A loop phenylalanine marks one end of the site on this target, a helix-turn-helix domain from Pseudomonadota. Acidic residues lie beside it, and a helix rich in basic side chains leads on to a loop bearing an isoleucine and a histidine. The binder is a 77-residue minibinder that presents two helices to this surface.

Target: MDLQAIFTTRFKQARKAKKLTQEQLGIAIGLDEFVASTRINRYEKGIHLPDLQTLARIAEILDVPPAFFFAEDVLAENILIFKMNNNEKKASMKTNPLQNKFSDLK

Starting binder: SESARRQKKIDELYGRLMKLEAAVAKVKAKLDKELANGGKNKKEIKKLRKKRRKLSKADKGTNKKIVKLVDKQKAAQ

A model of the two together, with the target as the first chain:
């Protein structure tokens, strides 16, 4: 498993899906406009990895769970599906403390 | 080896890139200070903006060289 190759693939995939240029992404996460594109380019090429705080901002802007960046093919797809389904369940869920059965299925 | 020589060049260019980006930040700080003081020193502001563009161009050129060498390193594996 080559985590750097997985990261760069998923990074580019998520950026392209949001239709953001490298410059636009860099500006959106707070980078100086004159270094934004080159900094993001180096992340995307695996020349260096962002720190965890920066990665969290990137994930937020790209609207993916941070785990997406480190998931191989099928797992990455399932992470996105899980996120989408969980958001729908939260939107329609009604609070009932007696319905916490799933916490006991560990 | 060719791979080792290429990696050494990548490291050297990365060091230059870090220096260029630090210089961009330093020039931006000076520019922000001039603008916060009312922007009266228009000659200095013009000089700082020109310098910032020059440094940004060098940063982009250096980054392009690093990316090209990294791509060659990957193809050699």
């Amino acid at each position: 498993m080559d985590l750097q190759a997985i990261f760069t693939t998923r990074f580019k995939q998520a950026r392209k899906a949001k239709k953001l240029t490298q410059e636009q992404l860099g500006i959106a996460i707070g980078l100086d406009e004159f270094v934004a594109s080159t900094r993001i380019n180096r992340y995307e090429k695996g020349i260096h990895l962002p720190d965890l705080q920066t990665l969290a901002r990137i994930a937020e802007i790209l609207d993916v769970p941070p785990a997406f960046f480190f998931a191989e093919d099928v797992l990455a797809e399932n992470i996105l599906i899980f996120k989408m389904n969980n958001n729908e369940k939260k939107a329609s869920m009604k609070t009932n403390p007696l319905q916490n059965k799933f916490s006991d299925l560990k | 080896s060719e791979s080792a020589r290429r990696q050494k060049k990548i490291d050297e260019l990365y060091g230059r890139l870090m220096k260029l980006e630090a210089a961009v930040a330093k020039v931006k700080a000076k520019l922000d200070k001039e603008l916060a003081n009312g922007g009266k020193n228009k000659k200095e502001i013009k000089k700082l903006r020109k310098k910032r563009r020059k440094l940004s161009k060098a940063d982009k050129g250096t980054n392009k060289k690093i990316v090209k060498l990294v791509d060659k390193q990957k193809a050699a594996q």

Every effect described here rests on a computed assessment of a predicted interface, so neither structures nor outcomes are measured. Each candidate makes its swaps in the baseline, the best binder up to that point.

## Candidate 1

With R52K and T62L in place, the binder is predicted to underperform the baseline. R52, on helix 2, forms a salt bridge with target D32 and lies against target F34, whereas T62 has no steady partner. The variant cannot be placed reliably on the target. Lysine keeps the charge but lacks arginine's flat guanidinium group, which may matter beside an aromatic ring, though T62L could also be responsible.

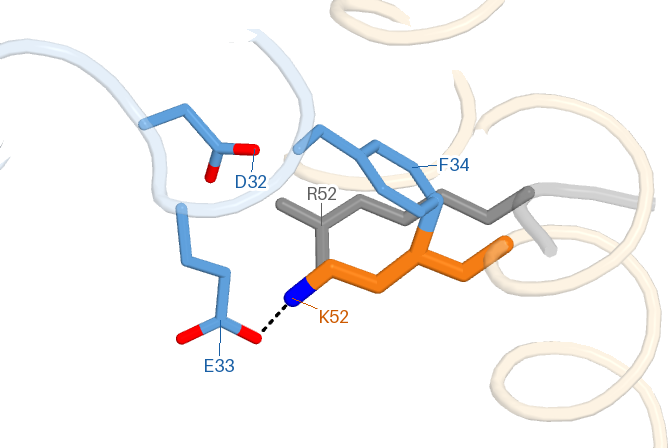
R52K near target D32, E33 and F34, with the old side chain gray, the new one orange and target residues blue. Dashes in these pictures mark polar contacts in a single prediction; a bond that most other predictions lack is treated as absent in the text.

## Candidate 2

The Y14F and E21V variant sharply reduces predicted binding relative to the baseline. On helix 1, Y14 rests against target I47 and H48 and hydrogen-bonds to the histidine. E21 touches target V35 and forms salt bridges with target R39 and R42. The swaps remove both a hydroxyl and a carboxylate, a plausible reason why no dependable binding mode emerges.

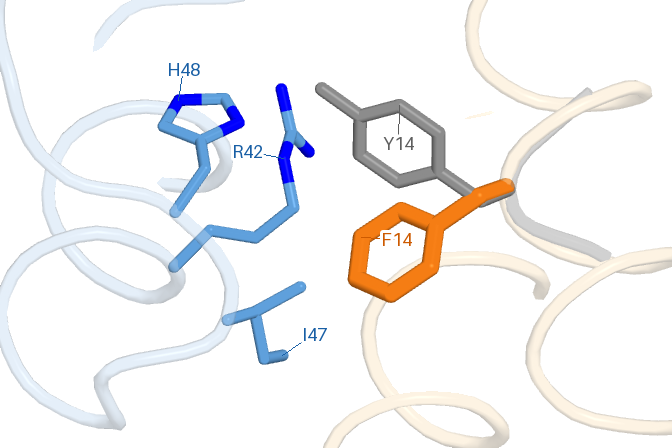
Y14F overlaid on the baseline pose, with target R42, I47 and H48.

## Candidate 3

Swapping in K60T and N63Y is expected to leave a much weaker binder. Both original residues touch target T38 from helix 2, and N63 also hydrogen-bonds to target N41 and R42. The variant's position is uncertain. A tyrosine may be too large for the space the small amide occupies, but its effect cannot be separated from that of shortening K60.

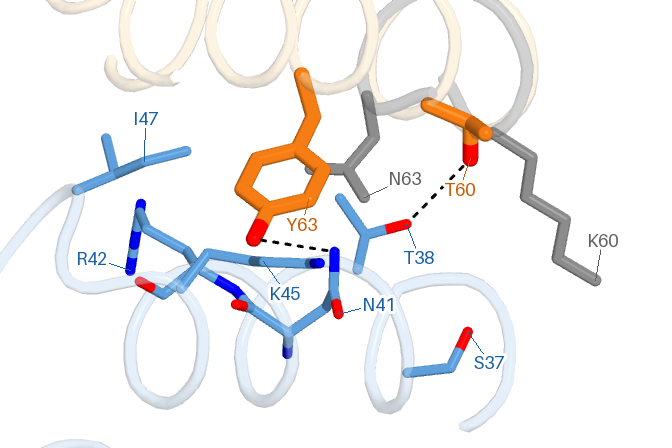
N63Y and K60T near target T38, N41, R42 and K45.

## Candidate 4

If D71Y and K74D are introduced, predicted binding weakens. Near the end of helix 2, D71 pairs with the charge of target K45, while K74 hydrogen-bonds to that residue's backbone. Tyrosine cannot form the salt bridge, and aspartate cannot donate the hydrogen bond. Either loss might explain why the complex is no longer modelled with confidence.

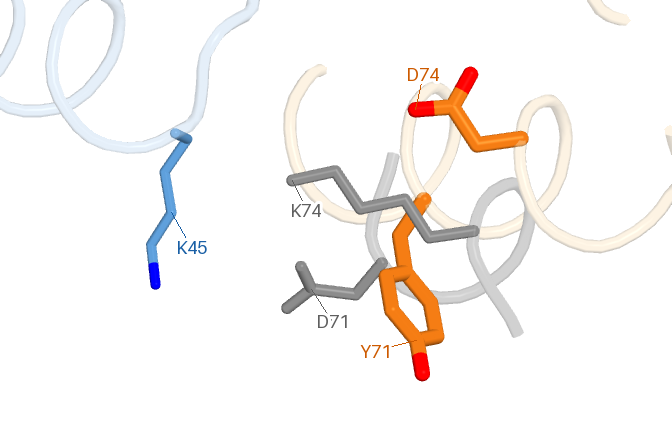
K74D and D71Y beside target K45.

## Candidate 5

With M18Q and D59L, the binder outperforms the baseline in the prediction. D59 touches and hydrogen-bonds to target T38, whereas L59 settles against target V35. Position 18 has no steady contact before or after. Elsewhere, hydrogen bonds from Y14 to target H48 and from S56 to the target F34 backbone disappear, as does the K60 contact with target T38. The nonpolar pairing of leucine and valine may outweigh these losses, although neither swap is tested alone. Both enter the baseline.

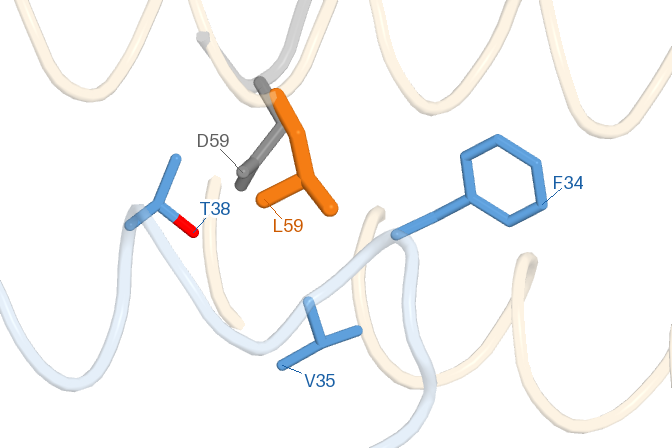
D59L with target F34, V35 and T38.

## Candidate 6

The combination of Y14S, S56W, N63S and I66W greatly reduces modelled binding. In the baseline, Y14 meets target H48, S56 meets target F34 and I66 meets target I47, while N63 hydrogen-bonds to target N41 and R42. The serines may fall short of those partners and the tryptophans may crowd theirs, but without a trustworthy structure the cause remains open.

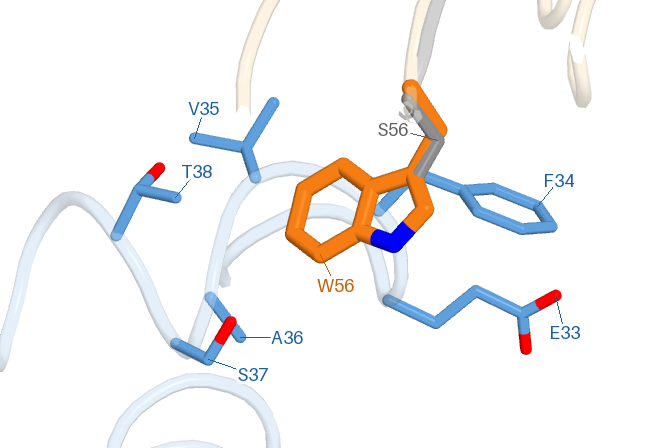
S56W overlaid on the baseline pose, with target residues E33 through T38.

## Candidate 7

Swapping in Y14D, R16K, N37D and I66A gives a much stronger predicted binder. Where Y14 only rests on target H48, D14 forms a salt bridge with target R42, hydrogen-bonds to H48 and touches target I47. A66 only grazes I47, which I66 lay against, and binder positions 16 and 37 still lack steady contacts.

Helix 1 also gains contacts from I10 to target I47, Q18 to target H48 and E21 to target R39. Helix 2 loses hydrogen bonds from N63 to target R42 and from K74 to the target K45 backbone. An additional acid beside R42 is an attractive explanation, but it is not isolated. All four swaps are carried forward.

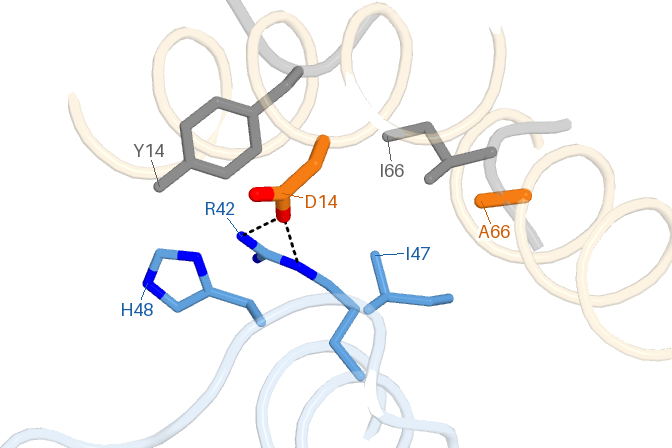
Y14D and I66A with target R42, I47 and H48.

## Candidate 8

If D14Y, L17Q, E21D and K28R are introduced, binding is expected to weaken substantially. The restored tyrosine touches target R42, I47 and H48 and keeps the hydrogen bond to H48, but the salt bridge is gone. Q17, like L17, lies against R42. D21 retains its bridges to target R39 and R42 but loses glutamate's packing against target V35 and R39.

R28 gains a bridge to target D32 as R52 loses its own. S56 regains its hydrogen bond to the target F34 backbone, while I10 and Q18 lose their contacts. The result is consistent with a need for charge at position 14 and reach at position 21, without establishing either.

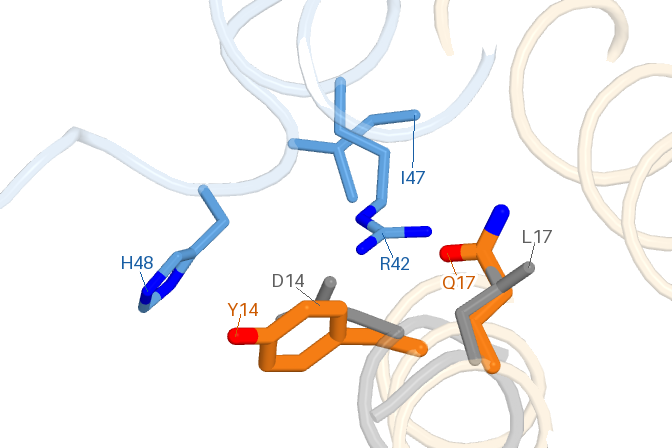
D14Y and L17Q with target R42, I47 and H48.

## Candidate 9

With Q18T and E21Q, the binder is predicted to fall far below the baseline. Q18 rests against target H48, which the shorter threonine may not reach. Glutamine at position 21 preserves glutamate's length but not its charge, so it cannot form salt bridges with target R39 and R42. No reliable complex is obtained to distinguish these possibilities.

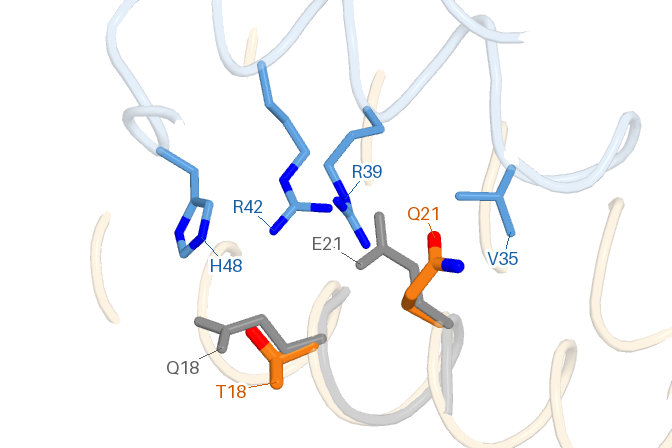
E21Q and Q18T overlaid on the baseline pose, with target V35, R39, R42 and H48.

## Candidate 10

The V24I and N63H variant does essentially nothing to predicted binding. I24 meets target V35 as valine does. H63 preserves the contact with target T38 and the hydrogen bond to target N41, and also lies against N41 and target R42, while V67 loses touch with target K45. Histidine seems able to fill asparagine's polar role, but the baseline is retained.

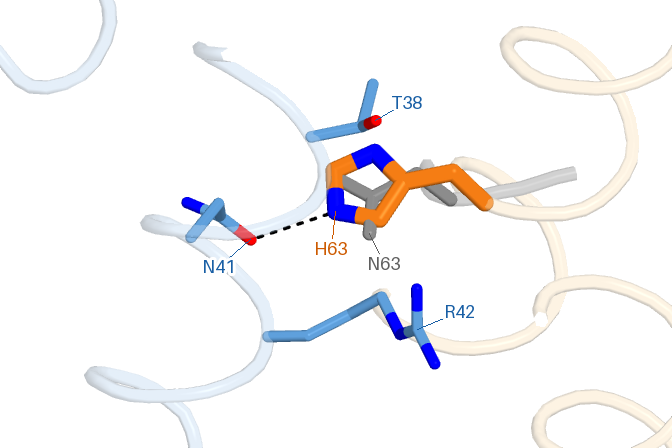
N63H with target T38, N41 and R42.

## Candidate 11

Swapping in E21D and N63H leaves a weaker binder in the model. H63 again hydrogen-bonds to target N41. D21 still touches target V35 and bridges to target R39 and R42, but no longer lies along R39. K28 gains contact with target D32, while I10 leaves target I47 and the salt bridges of D14 and R52 are lost. Since N63H is tolerated alongside V24I, the shorter acid is the likelier cause, perhaps because the binder must shift to reach the arginines.

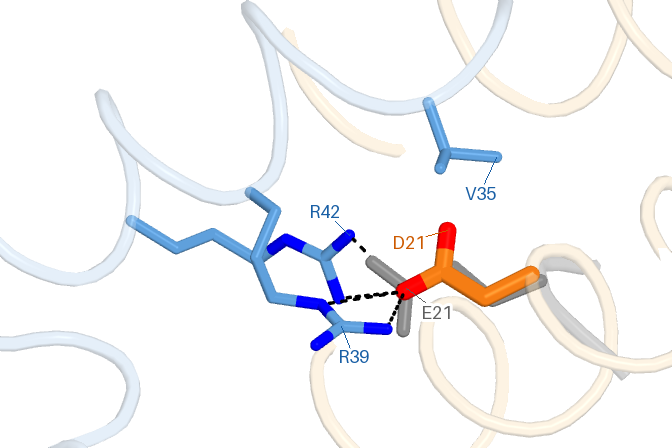
E21D with target V35, R39 and R42.

## Candidate 12

If S56A and L59F are introduced, predicted binding stays about the same. A56 touches target F34 as serine does, suggesting that the hydroxyl is dispensable. F59 keeps leucine's contact with target V35 and extends to target T38. R53 now meets target F34, and A66 takes up contact with target I47 as I10 loses it. The larger side chain brings no evident net benefit, and neither swap is kept.

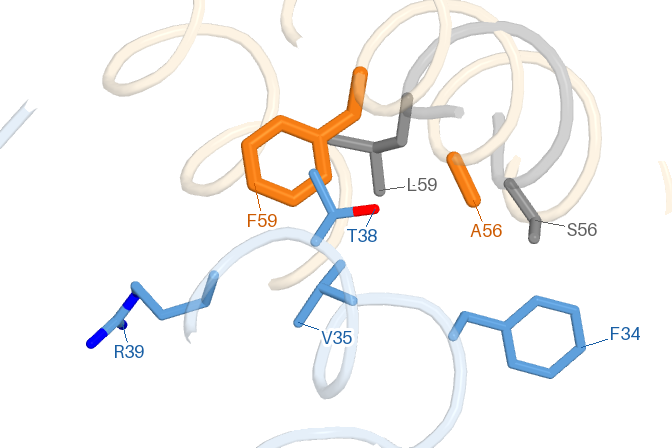
L59F and S56A with target F34, V35, T38 and R39.

## Candidate 13

With E21L and R52K, the binder is expected to underperform the baseline by a wide margin. Leucine might suit target V35, but it leaves target R39 and R42 without the charge of E21. R52 here bridges to target D32 and E33 and lies against target F34, an arrangement lysine may not reproduce. Both ionic patches are altered at once, and the binding mode is unresolved.

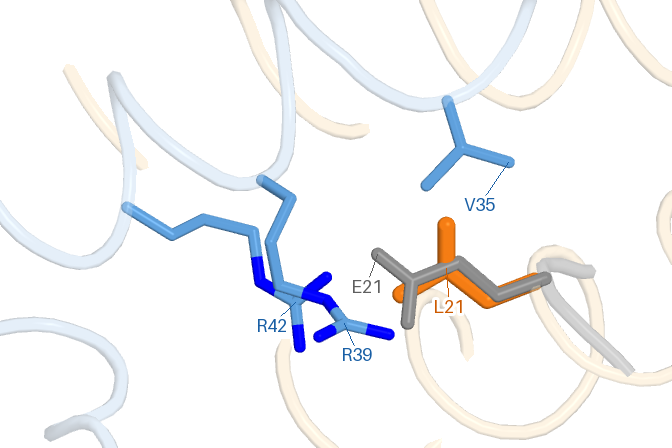
E21L overlaid on the baseline pose, with target V35, R39 and R42.

## Candidate 14

The variant carrying E21Q, S56V, V67I and V70I strongly reduces computed binding. Position 21 again loses its charge. The other swaps enlarge the helix 2 side chains facing target F34, K45 and I47, respectively. The resulting structure is too uncertain to reveal any crowding, but the outcome matches that of the other candidates that neutralize E21.

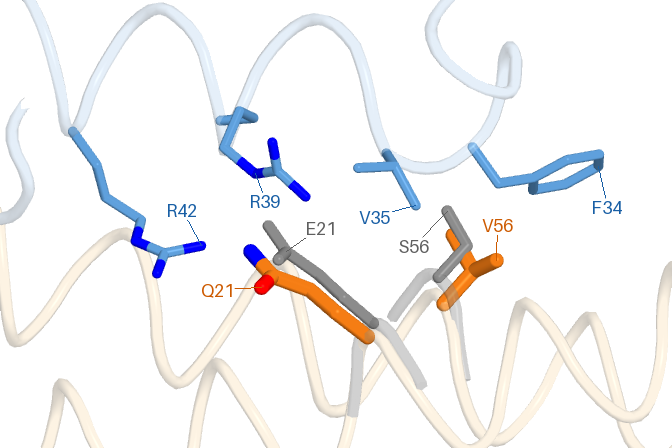
E21Q and S56V overlaid on the baseline pose, with target F34, V35, R39 and R42.

## Candidate 15

Swapping in L59F and A66G yields a far weaker predicted binder. L59 contacts target V35, and A66 only brushes target I47. The variant has no well-defined placement. Because F59 is tolerated together with S56A, suspicion falls on the glycine, whose flexibility may destabilize helix 2. It is also possible that F59 needs alanine at position 56.

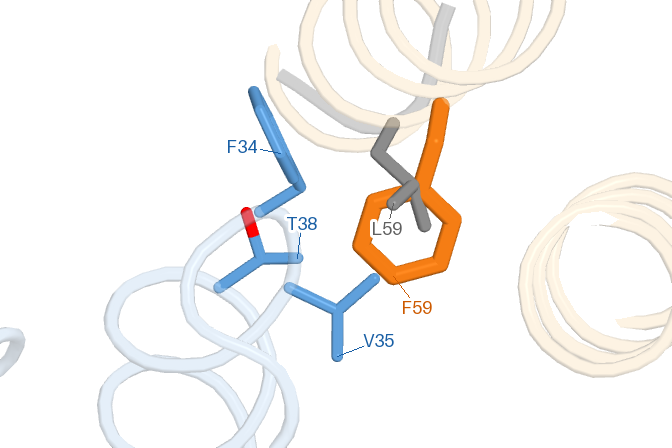
L59F with target F34, V35 and T38.

## Candidate 16

If L17K and Q18R are introduced, modelled binding weakens greatly. L17 lies against target R42, and Q18 against target H48. The swaps put positive charges beside an already basic patch, between the binder's D14 and E21. Repulsion is a reasonable inference, although no dependable structure is available to support it.

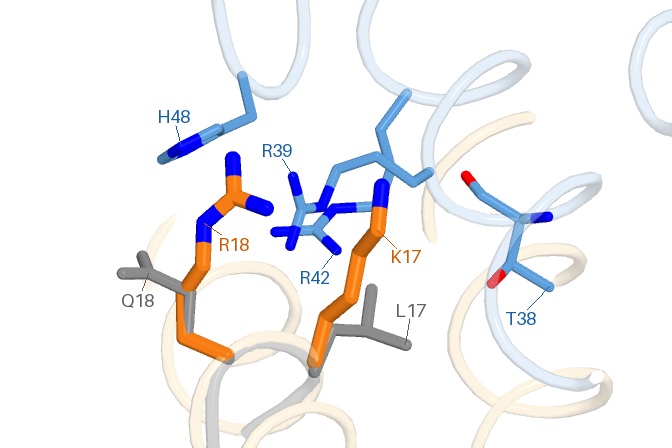
Q18R and L17K overlaid on the baseline pose, with target T38, R39, R42 and H48.

## Candidate 17

With V27A and D37S, the binder is predicted to outperform the baseline. Neither helix 1 position contacts the target steadily before or after, so the contacts do not explain the gain. An effect on the binder's own fold is possible, as alanine favors helices more than valine does. Both swaps join the baseline.

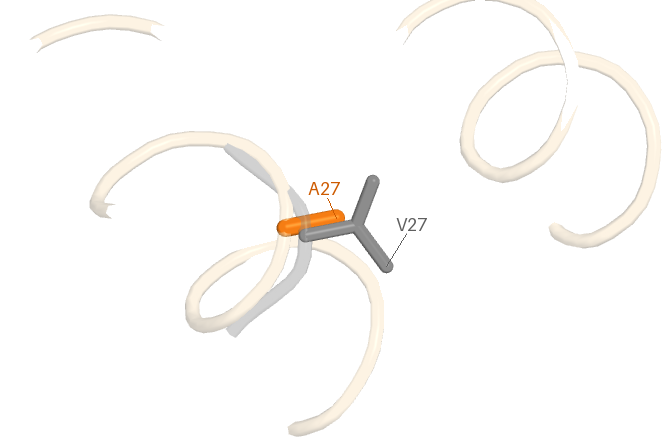
V27A, with no target residue close enough to be drawn.

## Candidate 18

The D14R, Q18R, V70H and K74H variant markedly reduces predicted binding. D14R reverses the charge that pairs with target R42, and Q18R adds another positive charge near target H48. V70H puts a polar ring where valine meets target I47, while K74H replaces a residue only marginally in contact with target K45. Charge repulsion may dominate, but the variant cannot be positioned with confidence and no swap is isolated.

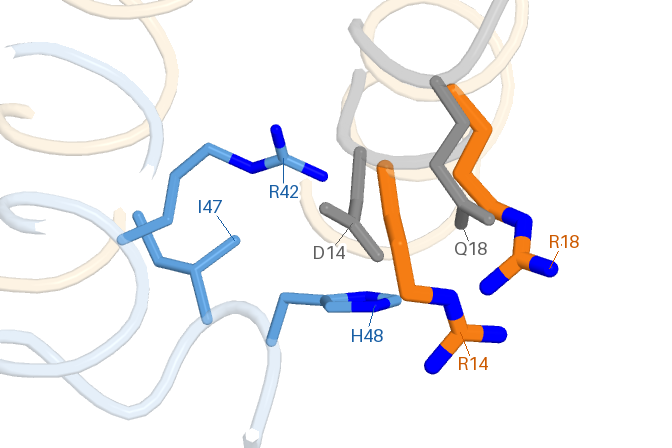
D14R and Q18R overlaid on the baseline pose, with target R42, I47 and H48.

## Final design and target preferences

Candidate 17 is the best design overall. It differs from the start by Y14D, R16K, M18Q, V27A, N37S, D59L and I66A, and is predicted to bind far better, with a confidently modelled interface.

Final binder: SESARRQKKIDELDGKLQKLEAAVAKAKAKLDKELASGGKNKKEIKKLRKKRRKLSKALKGTNKKAVKLVDKQKAAQ

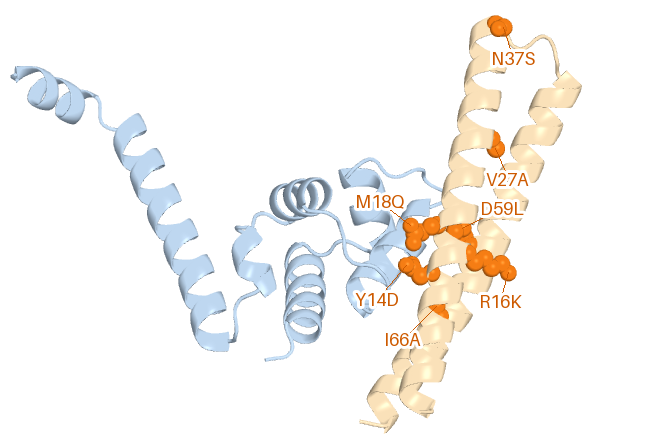
The final complex, with the target pale blue, the binder pale orange and side chains that differ from the start shown as orange spheres.

The predictions favor acids on helix 1 facing the target's arginines: aspartate at binder position 14 for target R42 and H48, and glutamate at 21 for target R39 and R42. On helix 2, the favored design pairs R52 with target D32 and F34, and D71 with target K45. Between them, position 63 suits asparagine or histidine, either of which hydrogen-bonds to target N41.

Nonpolar side chains of moderate size complete the modelled interface. Binder V24 and L59 cover target V35, I10 and V70 meet target I47, and L17 and V67 lie against target R42 and K45, respectively. Serine or alanine at 56 fits beside target F34, and phenylalanine at 59 is tolerated when 56 is alanine.

The predictions disfavor neutralizing or shortening E21, placing positive charges at 14, 17 or 18, replacing R52 with lysine, and removing D71. Candidates with tryptophan at 56 and 66, tyrosine at 63 or glycine at 66 also fare poorly. Because every candidate combines swaps, these preferences are inferences from the series as a whole.